Fitting a minibinder to a bacterial tail assembly chaperone

The binder covered a mostly helical surface of a bacterial tail assembly chaperone, where nonpolar side chains lay among lysines and acidic residues. The binder itself was a 72-residue protein with three helices.

Target sequence: MNFKINFQKAKRNYMVLTFDDEREKDGKIEEYERKIYVGMPKKRIFTALMDIQEVVNKRNEAESEREKNEADRETIDELYELTAQILSNNLKGEKITVDWVDDQFTIEEIKEFLTQYAKFTKGEASNPN

Starting binder sequence: NEDEDESEKSEVQQIPELAFALLAILLYRASGGDERELKRKVRDFRRSVAKSGRGPMKNLTVDSVIAEYLAL

Folding the sequences together gives this model.
Amino acid sequence: MNFKINFQKAKRNYMVLTFDDEREKDGKIEEYERKIYVGMPKKRIFTALMDIQEVVNKRNEAESEREKNEADRETIDELYELTAQILSNNLKGEKITVDWVDDQFTIEEIKEFLTQYAKFTKGEASNPN
Amino acid sequence: NEDEDESEKSEVQQIPELAFALLAILLYRASGGDERELKRKVRDFRRSVAKSGRGPMKNLTVDSVIAEYLAL
């Protein structure tokens, strides 16, 4: 049964993140544990990576402190955008917004997430568990 | 706030390395680990950057991709 084999591989190809989040139930806001099963990168991530590199180029060419600070802020914005795009590539097909990421992540946590995601994409075949 | 701005600048100095590392890993994976295919993937990506009107990626080479992949 080829489908059973594919199902097991799909479960092995996700990075799981767990958050404390809120939702509306019966007209009230309740807290719940949210799990996001993030998939392997899709080709569209390359566009986001090109955008980050473009801001790096602006930073390198900047001549004033104002221009450098502006490029740094743009880089941070692009990192939050990249994170939202990665998280939106999830098993349930849920849309993860930049605003939600801004509420859930500090910049230091984004760096840690991207580091772990990079390791996840590198080690998929060697550590399926 | 100014301390946060200075901290963000420090992390922003590290950001090109993270974004580049992710790009390198993705290109290496797309090549299947074959250096000939990696040459093609690097060339195609650099061509796409040029067509998009973005500045060149001078540091993106076959050697730098392999180095980032092995380092992580």
């Amino acid at each position: 049964m080829n489908f059973k084999i594919n199902f097991q591989k799909a479960k092995r190809n996700y990075m799981v993140l767990t958050f404390d989040d809120e939702r509306e139930k019966d007209g009230k806001i309740e807290e719940y544990e949210r799990k996001i099963y993030v998939g392997m990168p899709k080709k569209r991530i390359f566009t986001a990576l090109m955008d980050i590199q473009e801001v790096v180029n602006k930073r390198n060419e900047a001549e004033s402190e104002r221009e450098k600070n502006e490029a740094d802020r743009e880089t941070i914005d692009e990192l939050y955008e990249l994170t939202a795009q990665i998280l939106s590539n999830n098993l349930k097909g849920e849309k993860i917004t930049v605003d939600w990421v801004d509420d859930q992540f500090t910049i230091e946590e984004i760096k840690e997430f991207l580091t772990q995601y990079a390791k996840f994409t590198k080690g998929e075949a060697s550590n399926p568990n | 706030n100014e301390d946060e701005d200075e901290s963000e600048k420090s992390e922003v100095q590290q950001i090109p390395e993270l974004a580049f590392a992710l790009l390198a890993i993705l290109l290496y994976r797309a090549s299947g680990g074959d250096e000939r295919e990696l040459k093609r993937k690097v060339r195609d990506f650099r061509r796409s950057v040029a067509k998009s009107g973005r500045g060149p990626m001078k540091n993106l080479t076959v050697d730098s991709v392999i180095a980032e992949y092995l380092a992580l």

Every structure, gain, loss and tie described here was computed rather than measured. Each round made mutations in the best design so far.

Round 1 put asparagine in place of Phe45, which lay on the binder's second helix against target Phe46 and Met50. The mutation was predicted to weaken binding greatly. No reliable complex emerged, probably because a small polar amide could not cover those greasy side chains.

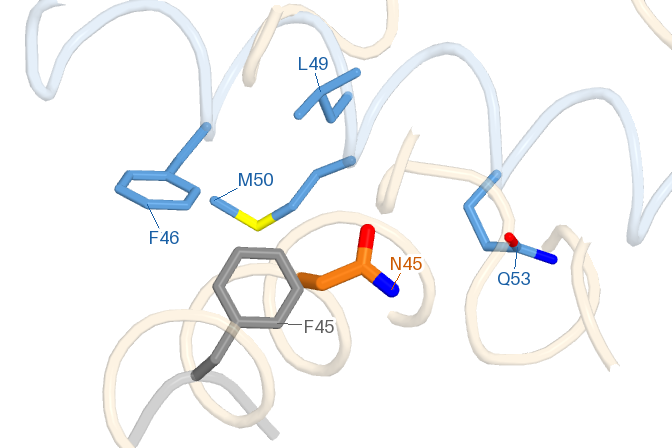
Asparagine (orange) in place of binder Phe45 (gray), overlaid on the earlier pose, with target Phe46 and Met50 (blue). Throughout, dashed lines are the polar contacts of just the one model drawn; the text follows the consensus of the predictions, so the two can differ.

Round 2 placed glutamate, serine and tyrosine in place of Lys9, Ile15 and Leu22, respectively, all on the first helix. Lys9 had hydrogen-bonded to target Asn69, Ile15 had touched target Leu79, and Leu22 had met target Leu49, Tyr117 and Ala118. The variant scored far below the start. Its placement was uncertain; lost nonpolar contact or crowding by tyrosine may have contributed.

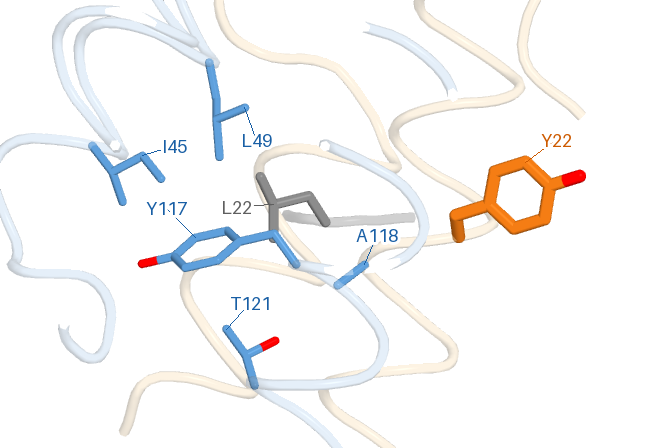
Tyrosine in place of binder Leu22, overlaid on the earlier pose near target Leu49 and Tyr117.

Round 3 tested proline in place of Leu22 alone, at the same target patch. This was expected to be a much weaker binder. It had no dependable pose, plausibly because proline lacks the backbone hydrogen that a helix needs.

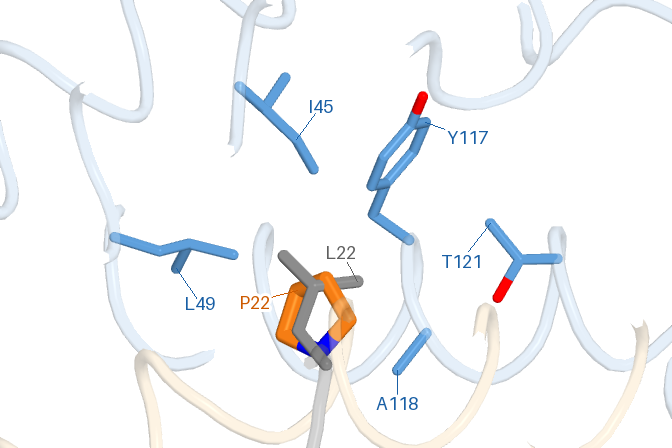
Proline in place of binder Leu22, near target Leu49, Tyr117 and Ala118.

Round 4 combined methionine, alanine and valine in place of first-helix Val12, Leu23 and Leu26. Val12 had touched target Asp72 and Ile76; Leu23, target Phe46 and Leu49; and Leu26, target Pro41, Ile45, Phe46 and Thr121. Predicted binding weakened sharply. No convincing complex formed, perhaps because shortening both leucines left gaps around target Phe46.

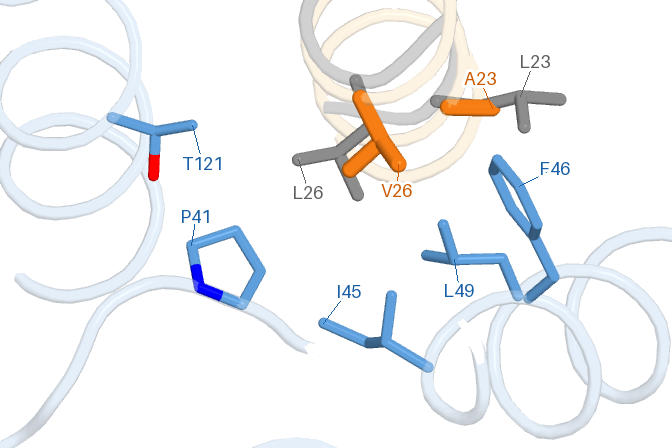
Valine and alanine in place of binder Leu26 and Leu23, near target Phe46 and Leu49.

Round 5 introduced glutamate in place of Ala19, which faced target Ile52, and phenylalanine in place of Leu26, beside target Ile45 and Phe46. The pair scored far below the start. The pose was unresolved, but a buried charge or an oversized ring could explain the loss.

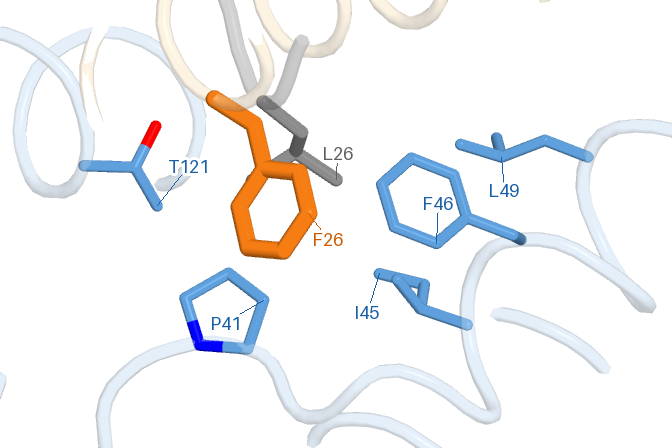
Phenylalanine in place of binder Leu26, overlaid on the earlier pose near target Ile45 and Phe46.

Round 6 put tryptophan in place of Tyr69, a third-helix residue that leaned on target Lys122 and made a backbone hydrogen bond to it. The mutation was predicted to strengthen binding and was kept. Tryptophan preserved both interactions and reached target Ala125. Its broader ring apparently outweighed the loss of binder Ile25's contact with target Ala118 and binder Arg29's hydrogen bond to target Thr121.

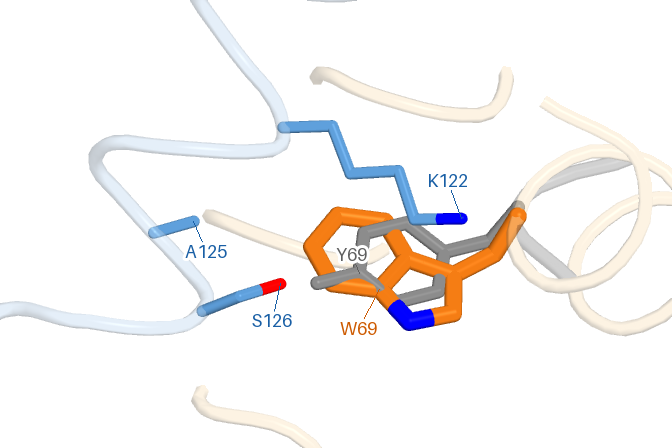
Tryptophan in place of binder Tyr69, near target Lys122 and Ala125.

Round 7 tried isoleucine in place of Leu26, by target Ile45 and Phe46, and glutamate in place of Arg29, which now touched target Met40 and Ala125. The variant scored far below the best design so far. It could not be placed reliably; altered branching or the reversed charge might have been responsible.

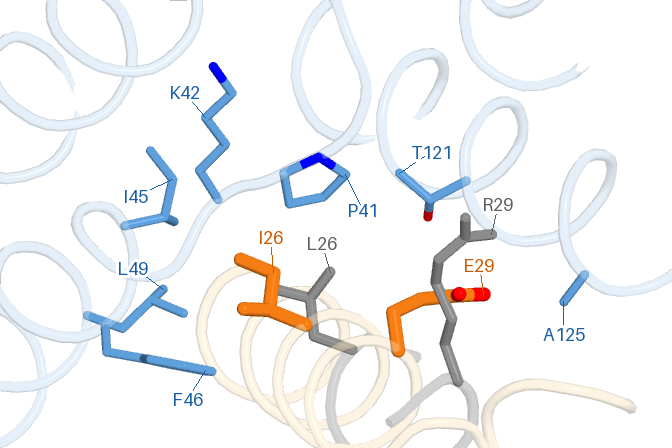
Isoleucine and glutamate in place of binder Leu26 and Arg29, near target Phe46, Thr121 and Ala125.

Round 8 used glutamate, lysine and alanine in place of Leu23, Phe45 and Arg54. The first two had shared target Phe46, while Arg54, in a loop, had covered target Met50 and formed salt bridges with target Asp51 and Glu54. Much weaker binding was predicted. No clear pose remained, possibly because charges had entered a nonpolar patch while the bridging side chain was removed.

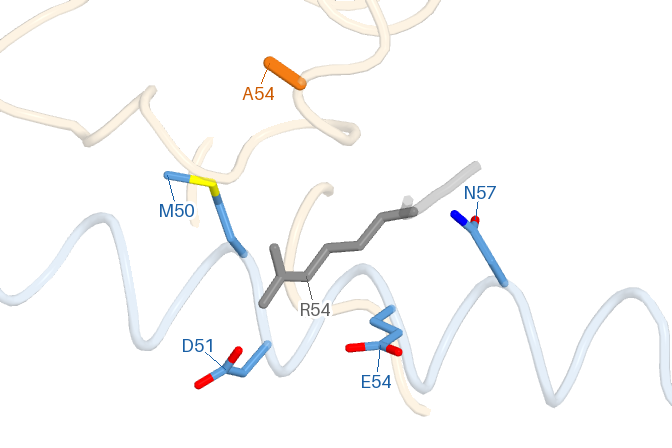
Alanine in place of binder Arg54, overlaid on the earlier pose near target Asp51 and Glu54.

Round 9 put leucine in place of Val12, which touched target Asp72, Thr75 and Ile76, and tyrosine back in place of Trp69, beside target Lys122 and Ala125. This scored below the best design so far. Contacts with target Thr75 and Ala125 disappeared, and either loss may have mattered, although the interactions given up in round 6 returned.

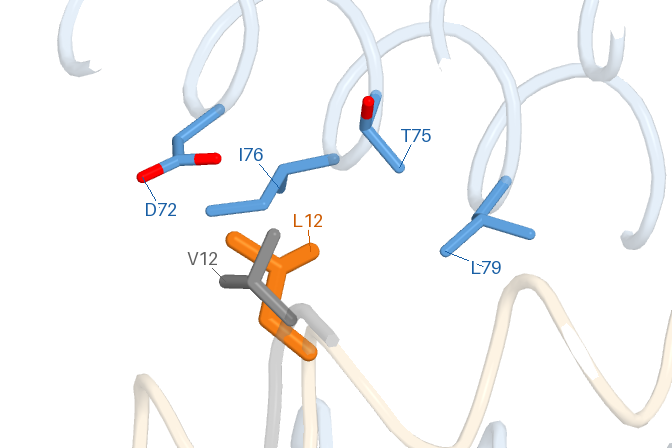
Leucine in place of binder Val12, near target Asp72, Thr75 and Ile76.

Round 10 paired leucine in place of Ile15, which lay against target Thr75 and Leu79, with alanine in place of Ser48, which grazed target Met50. The result was expected to be a stronger binder, and both mutations were carried forward. Leu15 met target Leu79 and Lys111, and binder Arg54 gained a backbone hydrogen bond to target Asn57. Both new residues also favor helices, which may have helped.

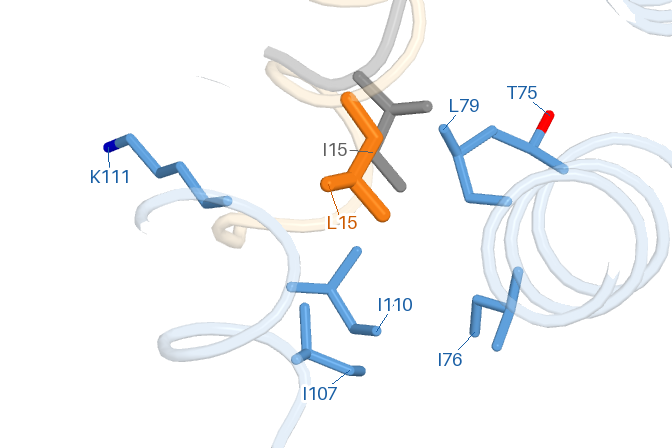
Leucine in place of binder Ile15, near target Leu79 and Lys111.

Round 11 put alanine in place of both Pro16, next to target Val56 and Thr75, and Val49, next to target Met50. Predicted binding strengthened, and both were retained. Ala49 still touched target Met50, while Ala16 only brushed the target. Binder Leu15, Leu18 and Phe20 gained contacts with target Ile110, Thr115 and Gln53, respectively, suggesting that the first helix settled better without proline.

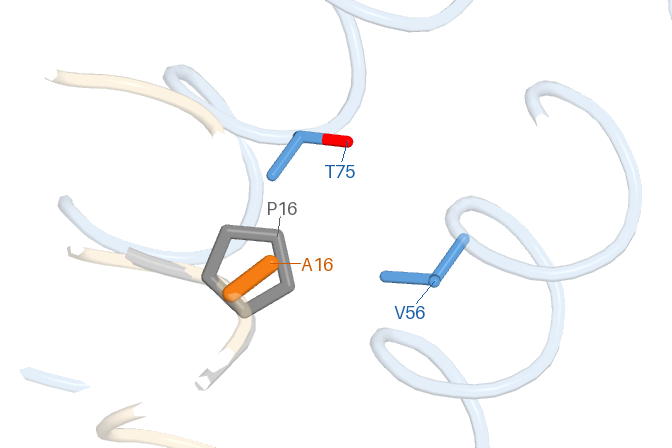
Alanine in place of binder Pro16, near target Val56 and Thr75.

Round 12 introduced isoleucine, serine and glycine in place of Leu27, Gly55 and Leu72. Leu27 had rested on target Phe46, Gly55 had skimmed target Asn57, and terminal Leu72 had covered target Ala118 and Lys119. The variant scored far below the best design so far. Ser55 hydrogen-bonded to target Glu54, but Ile27 and Gly72 scarcely reached the target, and that lost packing probably dominated.

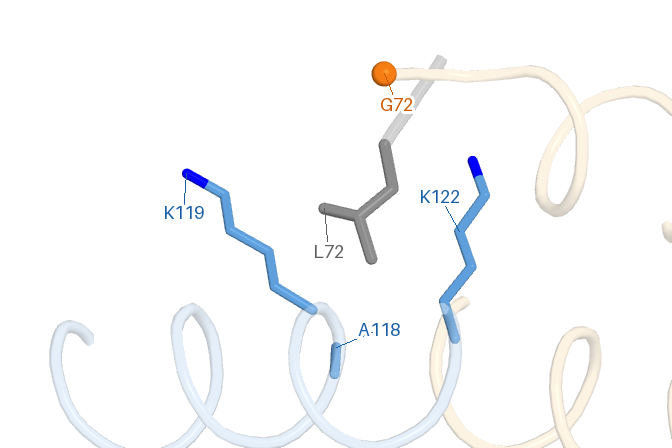
Glycine in place of binder Leu72, near target Ala118, Lys119 and Lys122.

Round 13 tested isoleucine, phenylalanine and leucine in place of Val12, Leu18 and Arg54. Val12 had contacted target Asp72, Thr75 and Ile76; Leu18, target Lys111 and Thr115; and Arg54, target Met50, Asp51 and Glu54. Together they were predicted to weaken binding greatly. Ile12 kept valine's contacts, but Phe18 lost target Thr115, and Leu54 could form no salt bridges, a likely cost beside two acidic residues.

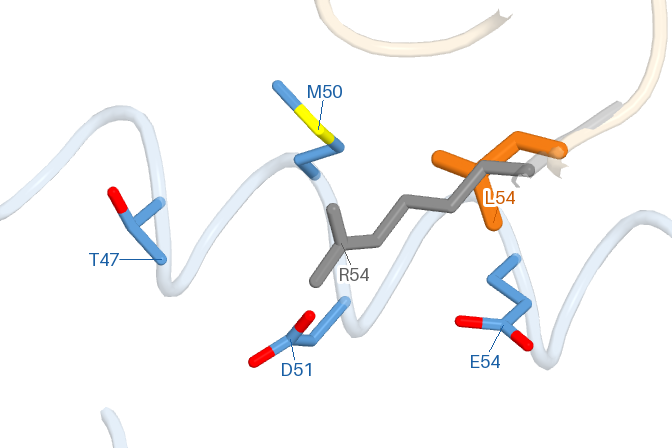
Leucine in place of binder Arg54, near target Met50, Asp51 and Glu54.

Round 14 put histidine in place of Leu18, against target Lys111 and Thr115, and tryptophan in place of Leu27, against target Phe46. A far weaker binder was expected. Without a trustworthy pose, histidine's polarity and tryptophan's bulk remained only possible causes.

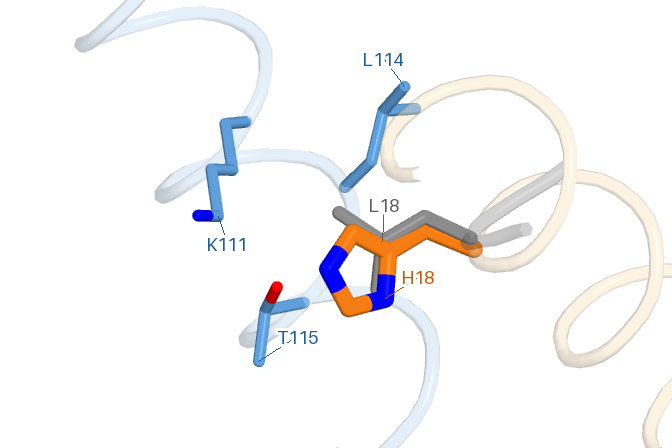
Histidine in place of binder Leu18, near target Lys111, Leu114 and Thr115.

Round 15 combined isoleucine, asparagine and phenylalanine in place of Val12, Leu70 and Leu72. Val12 had faced target Asp72, Thr75 and Ile76, Leu70 had grazed target Lys122, and Leu72 had touched target Ala118 and Lys119. This scored above the best design so far and replaced it. Ile12 kept the same partners, Asn70 made no lasting contact, and Phe72 additionally reached target Thr115. The ring's wider coverage may have helped, though it was not tested alone.

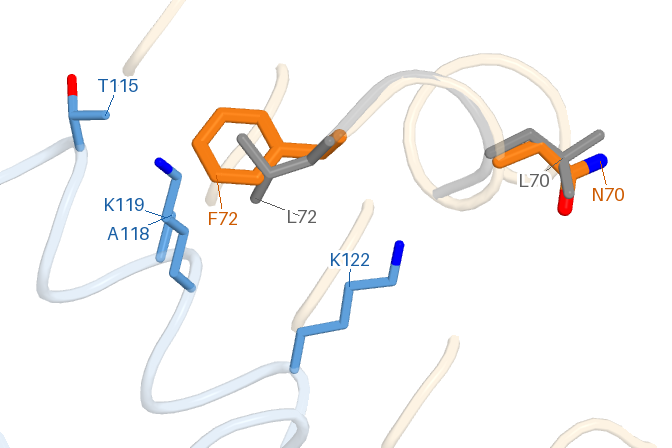
Phenylalanine and asparagine in place of binder Leu72 and Leu70, near target Thr115, Lys119 and Lys122.

Round 16 tried leucine in place of Glu11, close to the like-charged target Glu108, and glutamate in place of Ala16, now against target Val56. Predicted binding was essentially unchanged, and neither mutation was kept. Leu11 rested on target Glu108, while Glu16 approached target Asp72, perhaps trading one repulsion for another.

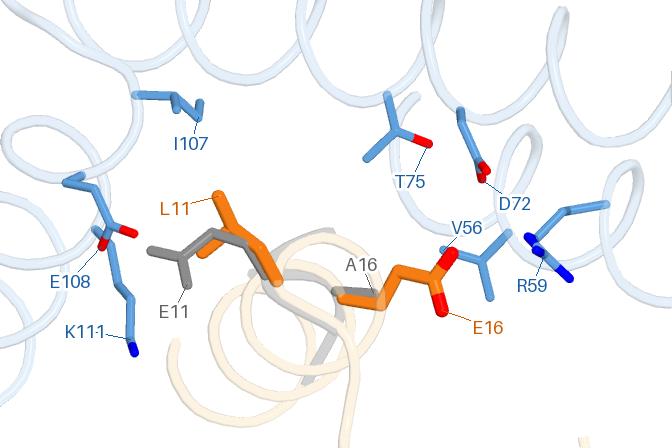
Glutamate and leucine in place of binder Ala16 and Glu11, near target Val56, Asp72 and Glu108.

Round 17 put glutamate in place of Leu15, which touched target Leu79, Ile107 and Lys111, and tryptophan in place of Phe72, which covered target Thr115, Ala118 and Lys119. The pair scored far below the best design so far. Both positions kept their partners, and Trp72 added a backbone hydrogen bond to target Lys122, but binder Ala16, Leu18 and Leu22 lost contacts. Burying a charge at position 15 was a plausible cause, though the larger ring may also have shifted the fit.

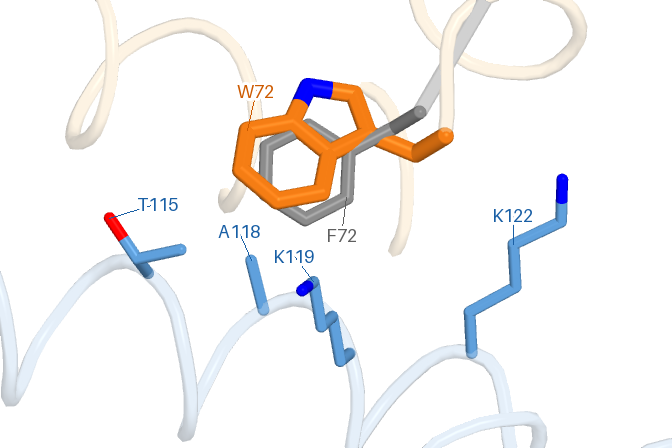
Tryptophan in place of binder Phe72, near target Thr115, Ala118 and Lys122.

The best design overall came from round 15 and scored far above the start, with a confidently predicted interface. It carried Ile12, Leu15, Ala16, Ala48, Ala49, Trp69, Asn70 and Phe72.

Final binder sequence: NEDEDESEKSEIQQLAELAFALLAILLYRASGGDERELKRKVRDFRRAAAKSGRGPMKNLTVDSVIAEWNAF

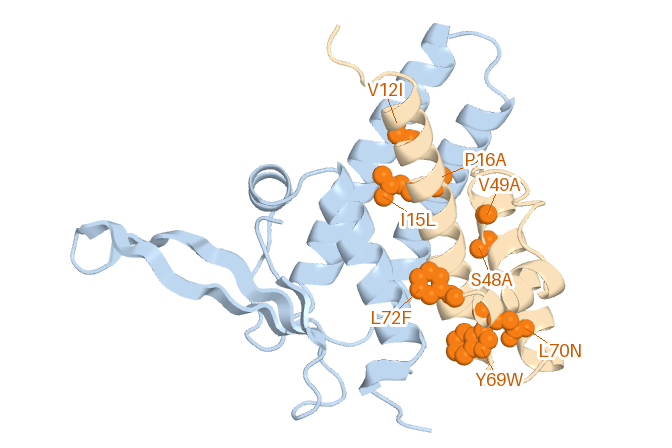
The final complex, with the target pale blue, the binder pale orange and side chains differing from the start as orange spheres.

For this target, the predictions favored a nonpolar face on the binder's first helix: isoleucine or valine at 12, leucines at 15, 18, 22, 23, 26 and 27, and alanines at 16 and 19. Around it, they favored binder Phe45 over target Phe46 and Met50, binder Arg54 beside target Asp51 and Glu54, and the rings of binder Trp69 and Phe72 against target Lys122 and Lys119. They argued against proline within the first helix, polar or charged groups in the nonpolar core, resizing the leucines around target Phe46, and stripping the terminal side chain. Only binder positions 22, 45 and 69 were tested singly, so the other preferences were inferred from combined mutations.